# Mutating a minibinder against the Fe-S cluster assembly ATPase SufC

The surface of SufC that this minibinder covered was a patchwork of loops and helices, with prolines, aromatic rings and aliphatic side chains lying among several glutamates. The binder was a 63-residue chain with three helices.

Target sequence: MQLDIIKKMLKVKDLRVSAEDKDILKGINLEIKSGEVHCIMGPNGAGKSTLVNSLMGHPSYEVLSGEVSLNDSNLLELEPFERSLEGVFLAFQYPREIAGVTLFNFLLAAYNEHMFHQDQDYRRMKAFKFRKFIKPYLLDLKVPEDFLERYLNHGFSGGEKKKIEILQLKLFNPKIALLDETDSGLDVDALKVVSQGINDFKSKENAILIVTHYQRILDHVKPDFVHVMKDGKIVKSGDYKFAQELEQKGFEWITE

Starting binder: MTRRELLKEMRRIWLRRKREGDTDQEALQAEFERLIEEGNPSPKDARPAKKDMIYLLLHFPLQ

Backbone model:
Amino acid sequence: MQLDIIKKMLKVKDLRVSAEDKDILKGINLEIKSGEVHCIMGPNGAGKSTLVNSLMGHPSYEVLSGEVSLNDSNLLELEPFERSLEGVFLAFQYPREIAGVTLFNFLLAAYNEHMFHQDQDYRRMKAFKFRKFIKPYLLDLKVPEDFLERYLNHGFSGGEKKKIEILQLKLFNPKIALLDETDSGLDVDALKVVSQGINDFKSKENAILIVTHYQRILDHVKPDFVHVMKDGKIVKSGDYKFAQELEQKGFEWITE
Amino acid sequence: MTRRELLKEMRRIWLRRKREGDTDQEALQAEFERLIEEGNPSPKDARPAKKDMIYLLLHFPLQ
Repeated sequence: MQLDIIKKMLKVKDLRVSAEDKDILKGINLEIKSGEVHCIMGPNGAGKSTLVNSLMGHPSYEVLSGEVSLNDSNLLELEPFERSLEGVFLAFQYPREIAGVTLFNFLLAAYNEHMFHQDQDYRRMKAFKFRKFIKPYLLDLKVPEDFLERYLNHGFSGGEKKKIEILQLKLFNPKIALLDETDSGLDVDALKVVSQGINDFKSKENAILIVTHYQRILDHVKPDFVHVMKDGKIVKSGDYKFAQELEQKGFEWITE
Repeated sequence: MTRRELLKEMRRIWLRRKREGDTDQEALQAEFERLIEEGNPSPKDARPAKKDMIYLLLHFPLQ
């Protein structure tokens, strides 16, 4: 029974999505098995971020048709937080004006909710114990402990935000991590943090979907499958041999 | 109001503010909090609805 979880993780069938009365995803088919790292590439406007956000239930996107399942769960029936509890990870954004929430209090609350969802007999970890519990994660990521006291709406650099994304990933240990890296390819430090975090998180029990338009990530992360998107569709897919070809040539020879 | 009804209204509020070009996250949070208070949910519905609210605010800001 436990081994059946390893076979299939995410299945997307003929997914069609619109925003602002415009069709953005025009029939996406994608299957990600446990243990696999998939990378989606393509030009800006291809629909990469829309795919990730639609899988997570972003309010801007209306699912017109298709199917999305995580193992046996129909994700389209679930609200965003429920998808998170079922094991779909998307990092939080840094809104300027959510006052009063520190990184520590967010992580403590979220960790306790994930653990309680998994085990109804789980007793919520109190702040003192959680602070001790989280220290090895901070040391491993070279995140200063004083980051815990910062408010989420204040003052993390791009590289610091990426370290916090990986911290969340390791703490919550999701079934599938959705990593939208469309804005990180120009920041060498952010790319290294994300790549190291992906390689550390990768296991036979989880799956990773990365979306980016920078083929340079392929130098650092070796995906099992790569997919090229254009105009809301996956136009070509391949295994690691194709990934090597994209690393050398980029993807413009496919999308142009 | 139930948790499901509250979240449906939160989505409506979010979309309305987005269409109006409103990027004021504090005002969005205040409107969500007022919705929950005025909806008078049982504790069984209120607690998860507040978590749904925080999730939306952090992962899908108006920008």

Every structure and binding effect here was a computed estimate, presumably sensible but never measured. Each variant was made from the best binder up to that point, called the reference, and compared with it.

## L15V/E26D/L58I

Binder L15 grazed target P59 and S60, and binder E26 lay against target E97. In helix 3, binder L58 sat among target P95, I98, F106 and L152 and shared a backbone hydrogen bond with target Q93.

After L15V/E26D/L58I, the predicted affinity was about the same, so the reference stayed. I58 kept the hydrogen bond and most of the packing, trading target P95 for F92, while V15 and D26 made only glancing contact. The hydrophobic patch apparently accepted either isomer, although L58I was not tested alone.

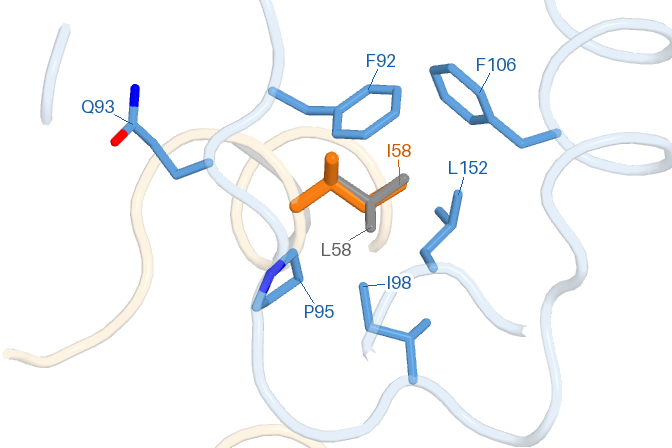
L58I among target F92, Q93, I98, F106 and L152, with the old side chain in gray, the new one in orange and target residues in blue. These views use one predicted model apiece and draw its polar contacts as dashes; the description keeps to bonds found in a majority of the models.

## Y55M

Binder Y55, in helix 3, rested against target M56, P80, F81 and S84.

Against the reference, Y55M lost on predicted binding. The methionine kept target F81 and reached L90 but gave up M56, P80 and S84. A slim, flexible chain probably could not cover the surface that the ring had.

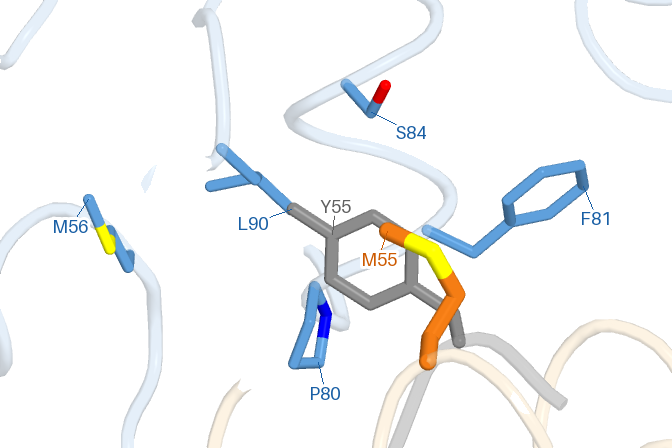
Y55M with target M56, P80, F81, S84 and L90.

## R11E

Binder R11, in helix 1, leaned on target P59 and hydrogen-bonded to its backbone.

The R11E variant was dropped, as it was predicted to bind worse. Its placement on SufC was too uncertain for contacts to be read. Glutamate cannot donate that hydrogen bond, and its charge may also have been unwelcome near target E79.

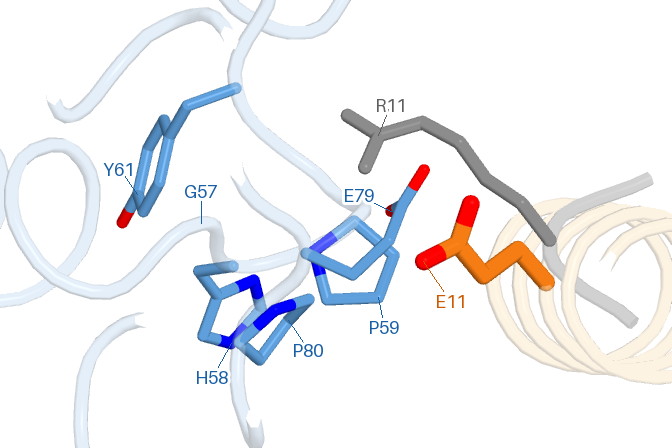
R11E with target H58, P59, E79 and P80.

## E26K

Binder E26, in helix 2, lay against another glutamate, target E97.

Compared with the reference, E26K was predicted to enhance affinity, and it was carried forward. The lysine touched the same target residue. No salt bridge appeared, so the likely benefit was general electrostatics, with a positive charge replacing a negative one beside an acid.

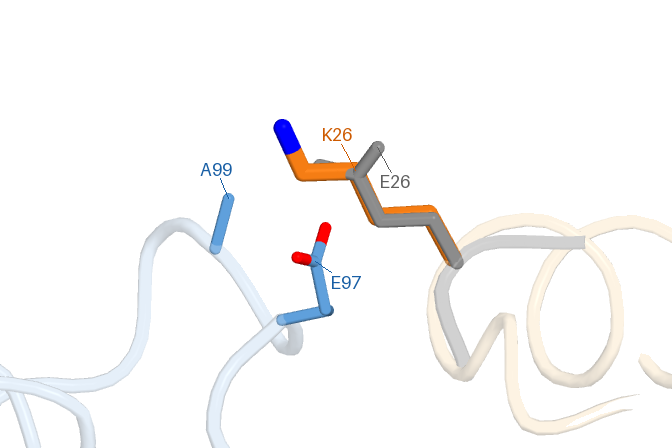
E26K with target E97 and A99.

## L7A

Binder L7, in helix 1, contacted target E79.

Modelling L7A suggested better binding, and it joined E26K in the reference. Alanine still touched target E79, and binder L56 gained contact with target P59. Leucine is a poor partner for a carboxylate, and trimming it may have let the binder settle more comfortably.

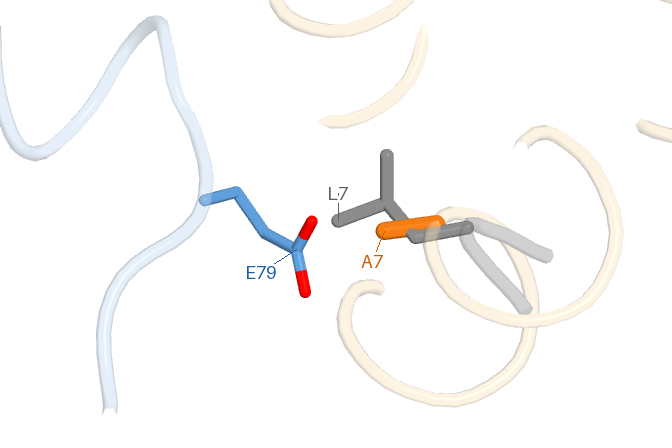
L7A beside target E79.

## F60L

Binder F60, in the loop after helix 3, nestled among target M56, H58, P59, P80 and L90.

After F60L, the predicted affinity was far lower, and no reliable binding arrangement emerged. Since leucine is also hydrophobic, the site probably depended on the size and flat shape of the ring.

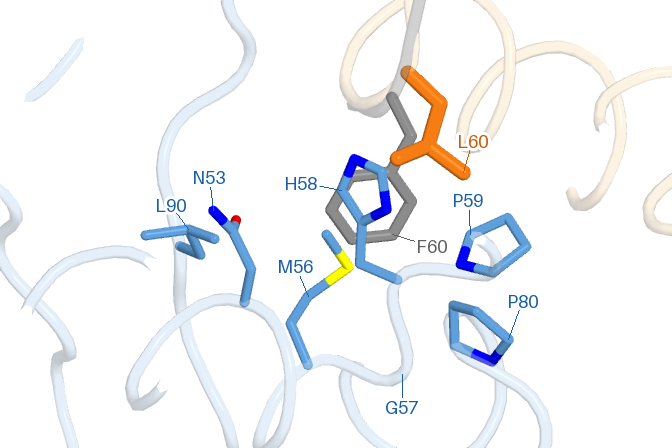
F60L with target M56, H58, P59, P80 and L90.

## A7E

The alanine now at binder position 7 sat against target E79.

A7E lost to the reference in computed binding, so alanine stayed. The glutamate still touched target E79, putting two negative charges close together. That repulsion plausibly outweighed a new hydrogen bond from binder Q29 to the backbone of target A99.

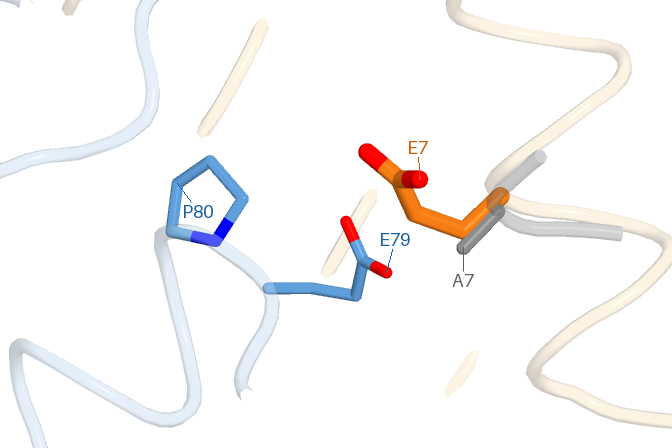
A7E with target E79 and P80.

## F60M

This mutation put methionine in place of binder F60, whose ring met target M56, H58, P59, P80 and L90.

The F60M variant was discarded, with far worse predicted binding. Methionine reached all of those partners except L90, and binder R47 came near the like-charged target R124. Touching similar residues was seemingly no substitute for filling the site with a rigid aromatic ring.

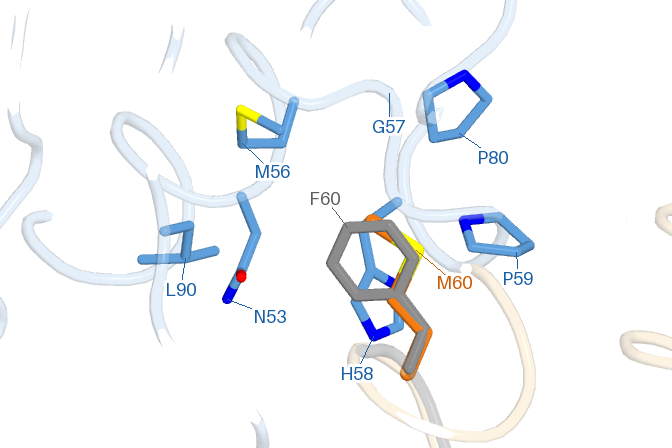
F60M with target M56, H58, P59, P80 and L90.

## L15F/D24N/Q29V

Binder L15 skimmed target P59 and S60, binder D24 sat in a loop near the like charge of target E97, and binder Q29 in helix 2 brushed target I98 and A99.

Relative to the reference, L15F/D24N/Q29V was predicted to reduce affinity sharply. F15 lay against target E20 and S60, but N24 and V29 had no lasting contact. Elsewhere, binder K26, K51 and Y55 let go of target E97, E113 and M56, respectively, and binder D52 approached target E82. Those rearrangements may have been costly, but no single mutation could be blamed.

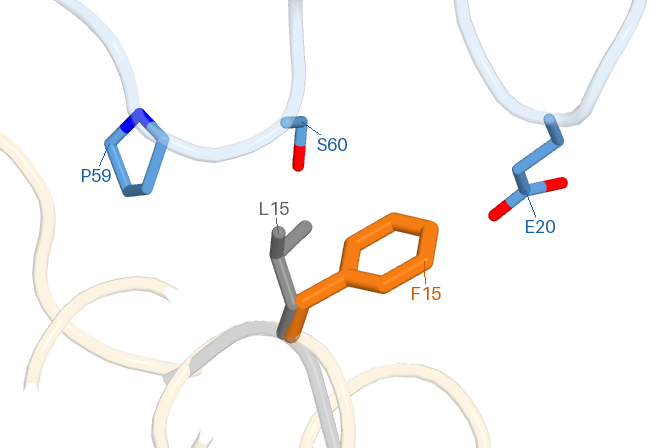
L15F with target E20, P59 and S60.

## D24E

Binder D24, between the first two helices, held its negative charge near target E97.

The calculation for D24E suggested essentially unchanged binding, and the reference was kept. The glutamate only grazed target E97. Preserving the charge at such a peripheral position probably changed little.

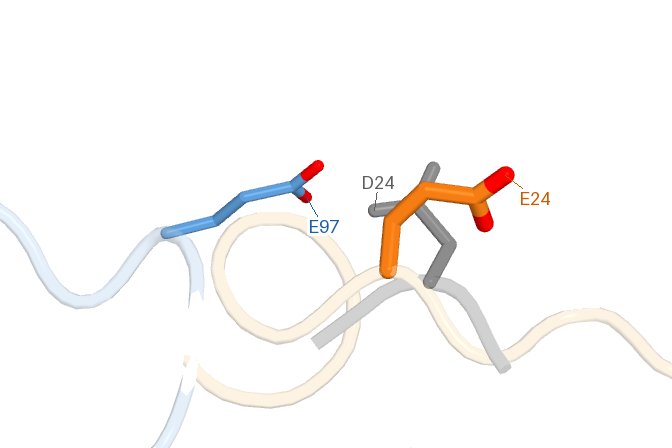
D24E beside target E97.

## Y55L

Leucine replaced binder Y55, whose ring covered target M56, P80, F81 and S84.

After Y55L, the expected affinity was lower. Leucine touched target F106 instead, binder K51 lost target F81, and binder R3 switched its salt bridge from target E82 to E113. As with methionine, the likely cost was giving up the ring's packing without enough in return.

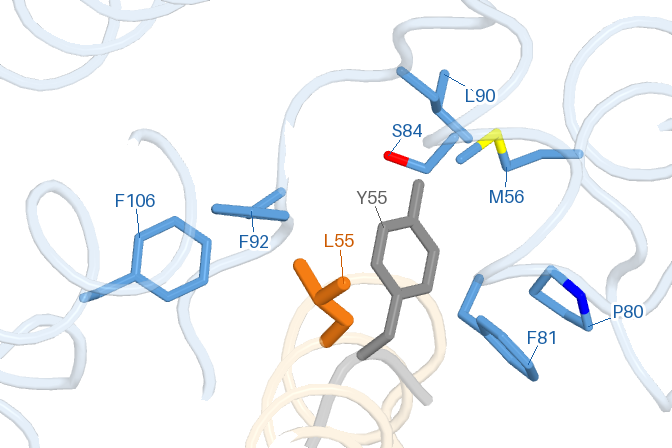
Y55L with target M56, P80, F81, S84 and F106.

## P61Y

Binder P61, in the C-terminal loop, lay against target Q93 and P95.

Against the reference, P61Y lost heavily on predicted binding. The binder shifted on the target, with the tyrosine hydrogen-bonding to target E79 and touching P80, while binder K26 left target E97. Proline's compact ring and restricted backbone may have held the loop in a shape that tyrosine could not.

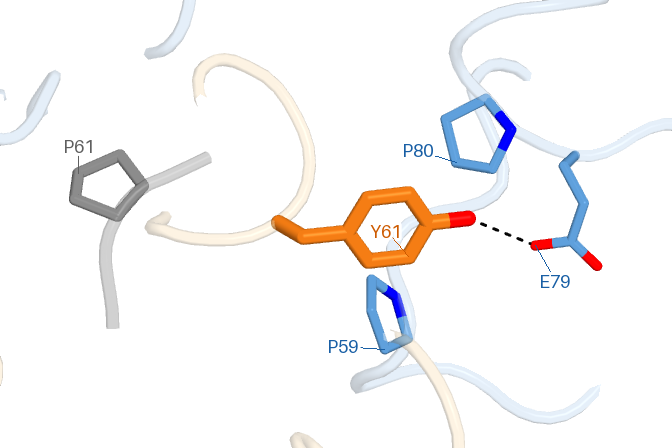
P61Y with target P59, E79 and P80, the old binder laid onto the new pose.

## M10F/Y55L/L56F

Binder M10, in helix 1, had no stable contact with the target. In helix 3, Y55 covered target M56, P80, F81 and S84, and its neighbour L56 touched target P59.

The M10F/Y55L/L56F variant was a keeper, predicted to bind better, and became the reference. L55 sat against target F81, F92 and F106, binder F56 spanned target P59 and P80, and binder F10 made no steady contact.

Y55L alone had been unfavorable on the same reference, so one or both phenylalanines made the difference. F56 may have compensated by taking over target P80, and F10 may have altered packing within the binder, but neither was tested separately.

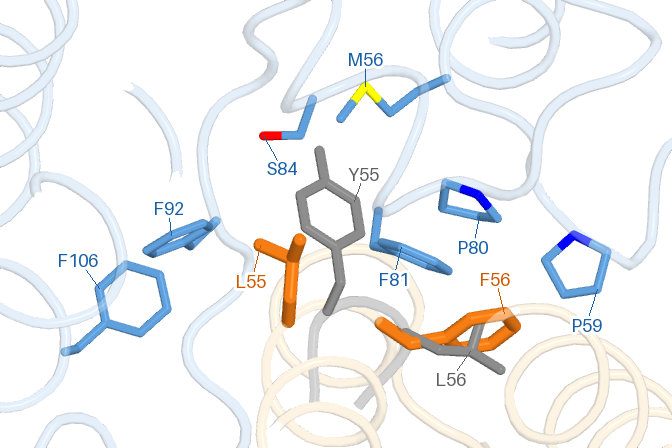
Y55L and L56F with target P59, P80, F81, F92 and F106.

## W14S/Q25K/F60E

Binder W14 leaned on target P59, and binder Q25 touched target E97 and hydrogen-bonded to its backbone. Binder F60 lay among target M56, G57, H58, P59 and P80.

Compared with the reference, W14S/Q25K/F60E was predicted to reduce affinity greatly. The binder could not be placed with confidence. Given the earlier results at position 60, a carboxylate in that largely nonpolar site was the main suspect, though the other mutations could have contributed.

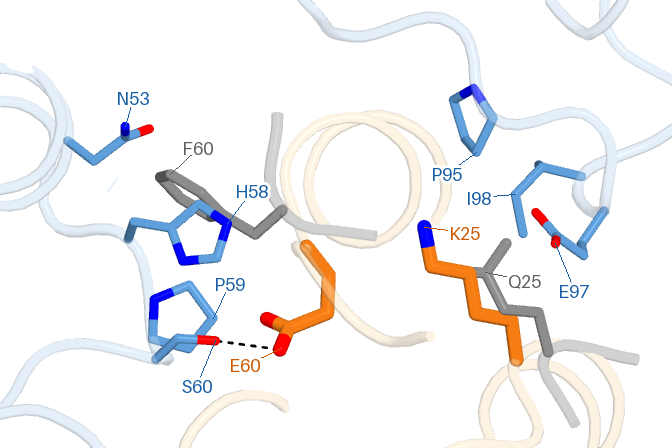
F60E and Q25K with target H58, P59, P95, E97 and I98.

## L58R

Binder L58 was tucked against target F92, I98, F106 and L152, with its backbone hydrogen-bonded to that of target Q93.

Modelling L58R pointed to poorer binding, so leucine stayed. Arginine formed a salt bridge with target E165, hydrogen-bonded to target Q168 and the L90 backbone, and touched target F89 and F106. These new polar bonds apparently did not repay the lost hydrophobic packing, the lost bond to target Q93 and the cost of stripping water from a charge.

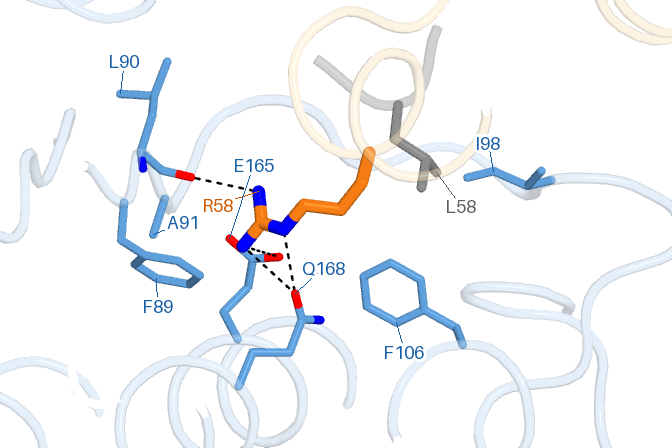
L58R with target F89, L90, F106, E165 and Q168.

## The final design: L7A/M10F/E26K/Y55L/L56F

The best design combined E26K, L7A and M10F/Y55L/L56F. It was predicted to bind far better than the start, with a confidently modelled interface.

Final binder: MTRRELAKEFRRIWLRRKREGDTDQKALQAEFERLIEEGNPSPKDARPAKKDMILFLLHFPLQ

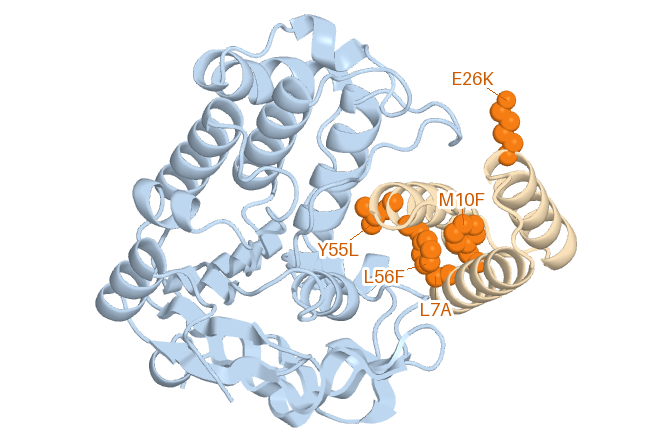
The whole final complex, with SufC in pale blue, the binder in pale orange and side chains that differ from the start as orange spheres.

## What SufC wanted from a binder

The predictions favored a hydrophobic core of contacts from helix 3 and the following loop. Binder position 60 did best with phenylalanine against target M56 through P59 and P80, and position 61 with proline against target Q93 and P95. Position 58 suited a branched aliphatic side chain facing target F92, I98, F106 and L152. Position 55 preferred tyrosine to methionine or leucine as single changes, and leucine came out ahead only together with binder F10 and F56.

Along the acidic edge, the predictions favored a small alanine at binder position 7 and arginine at 11, both near target E79, and lysine over glutamate at 26. They argued against adding acids near target E79, putting a charge into the hydrophobic site at binder position 58, replacing binder P61 with a bulky ring and, most consistently, removing the aromatic ring of binder F60.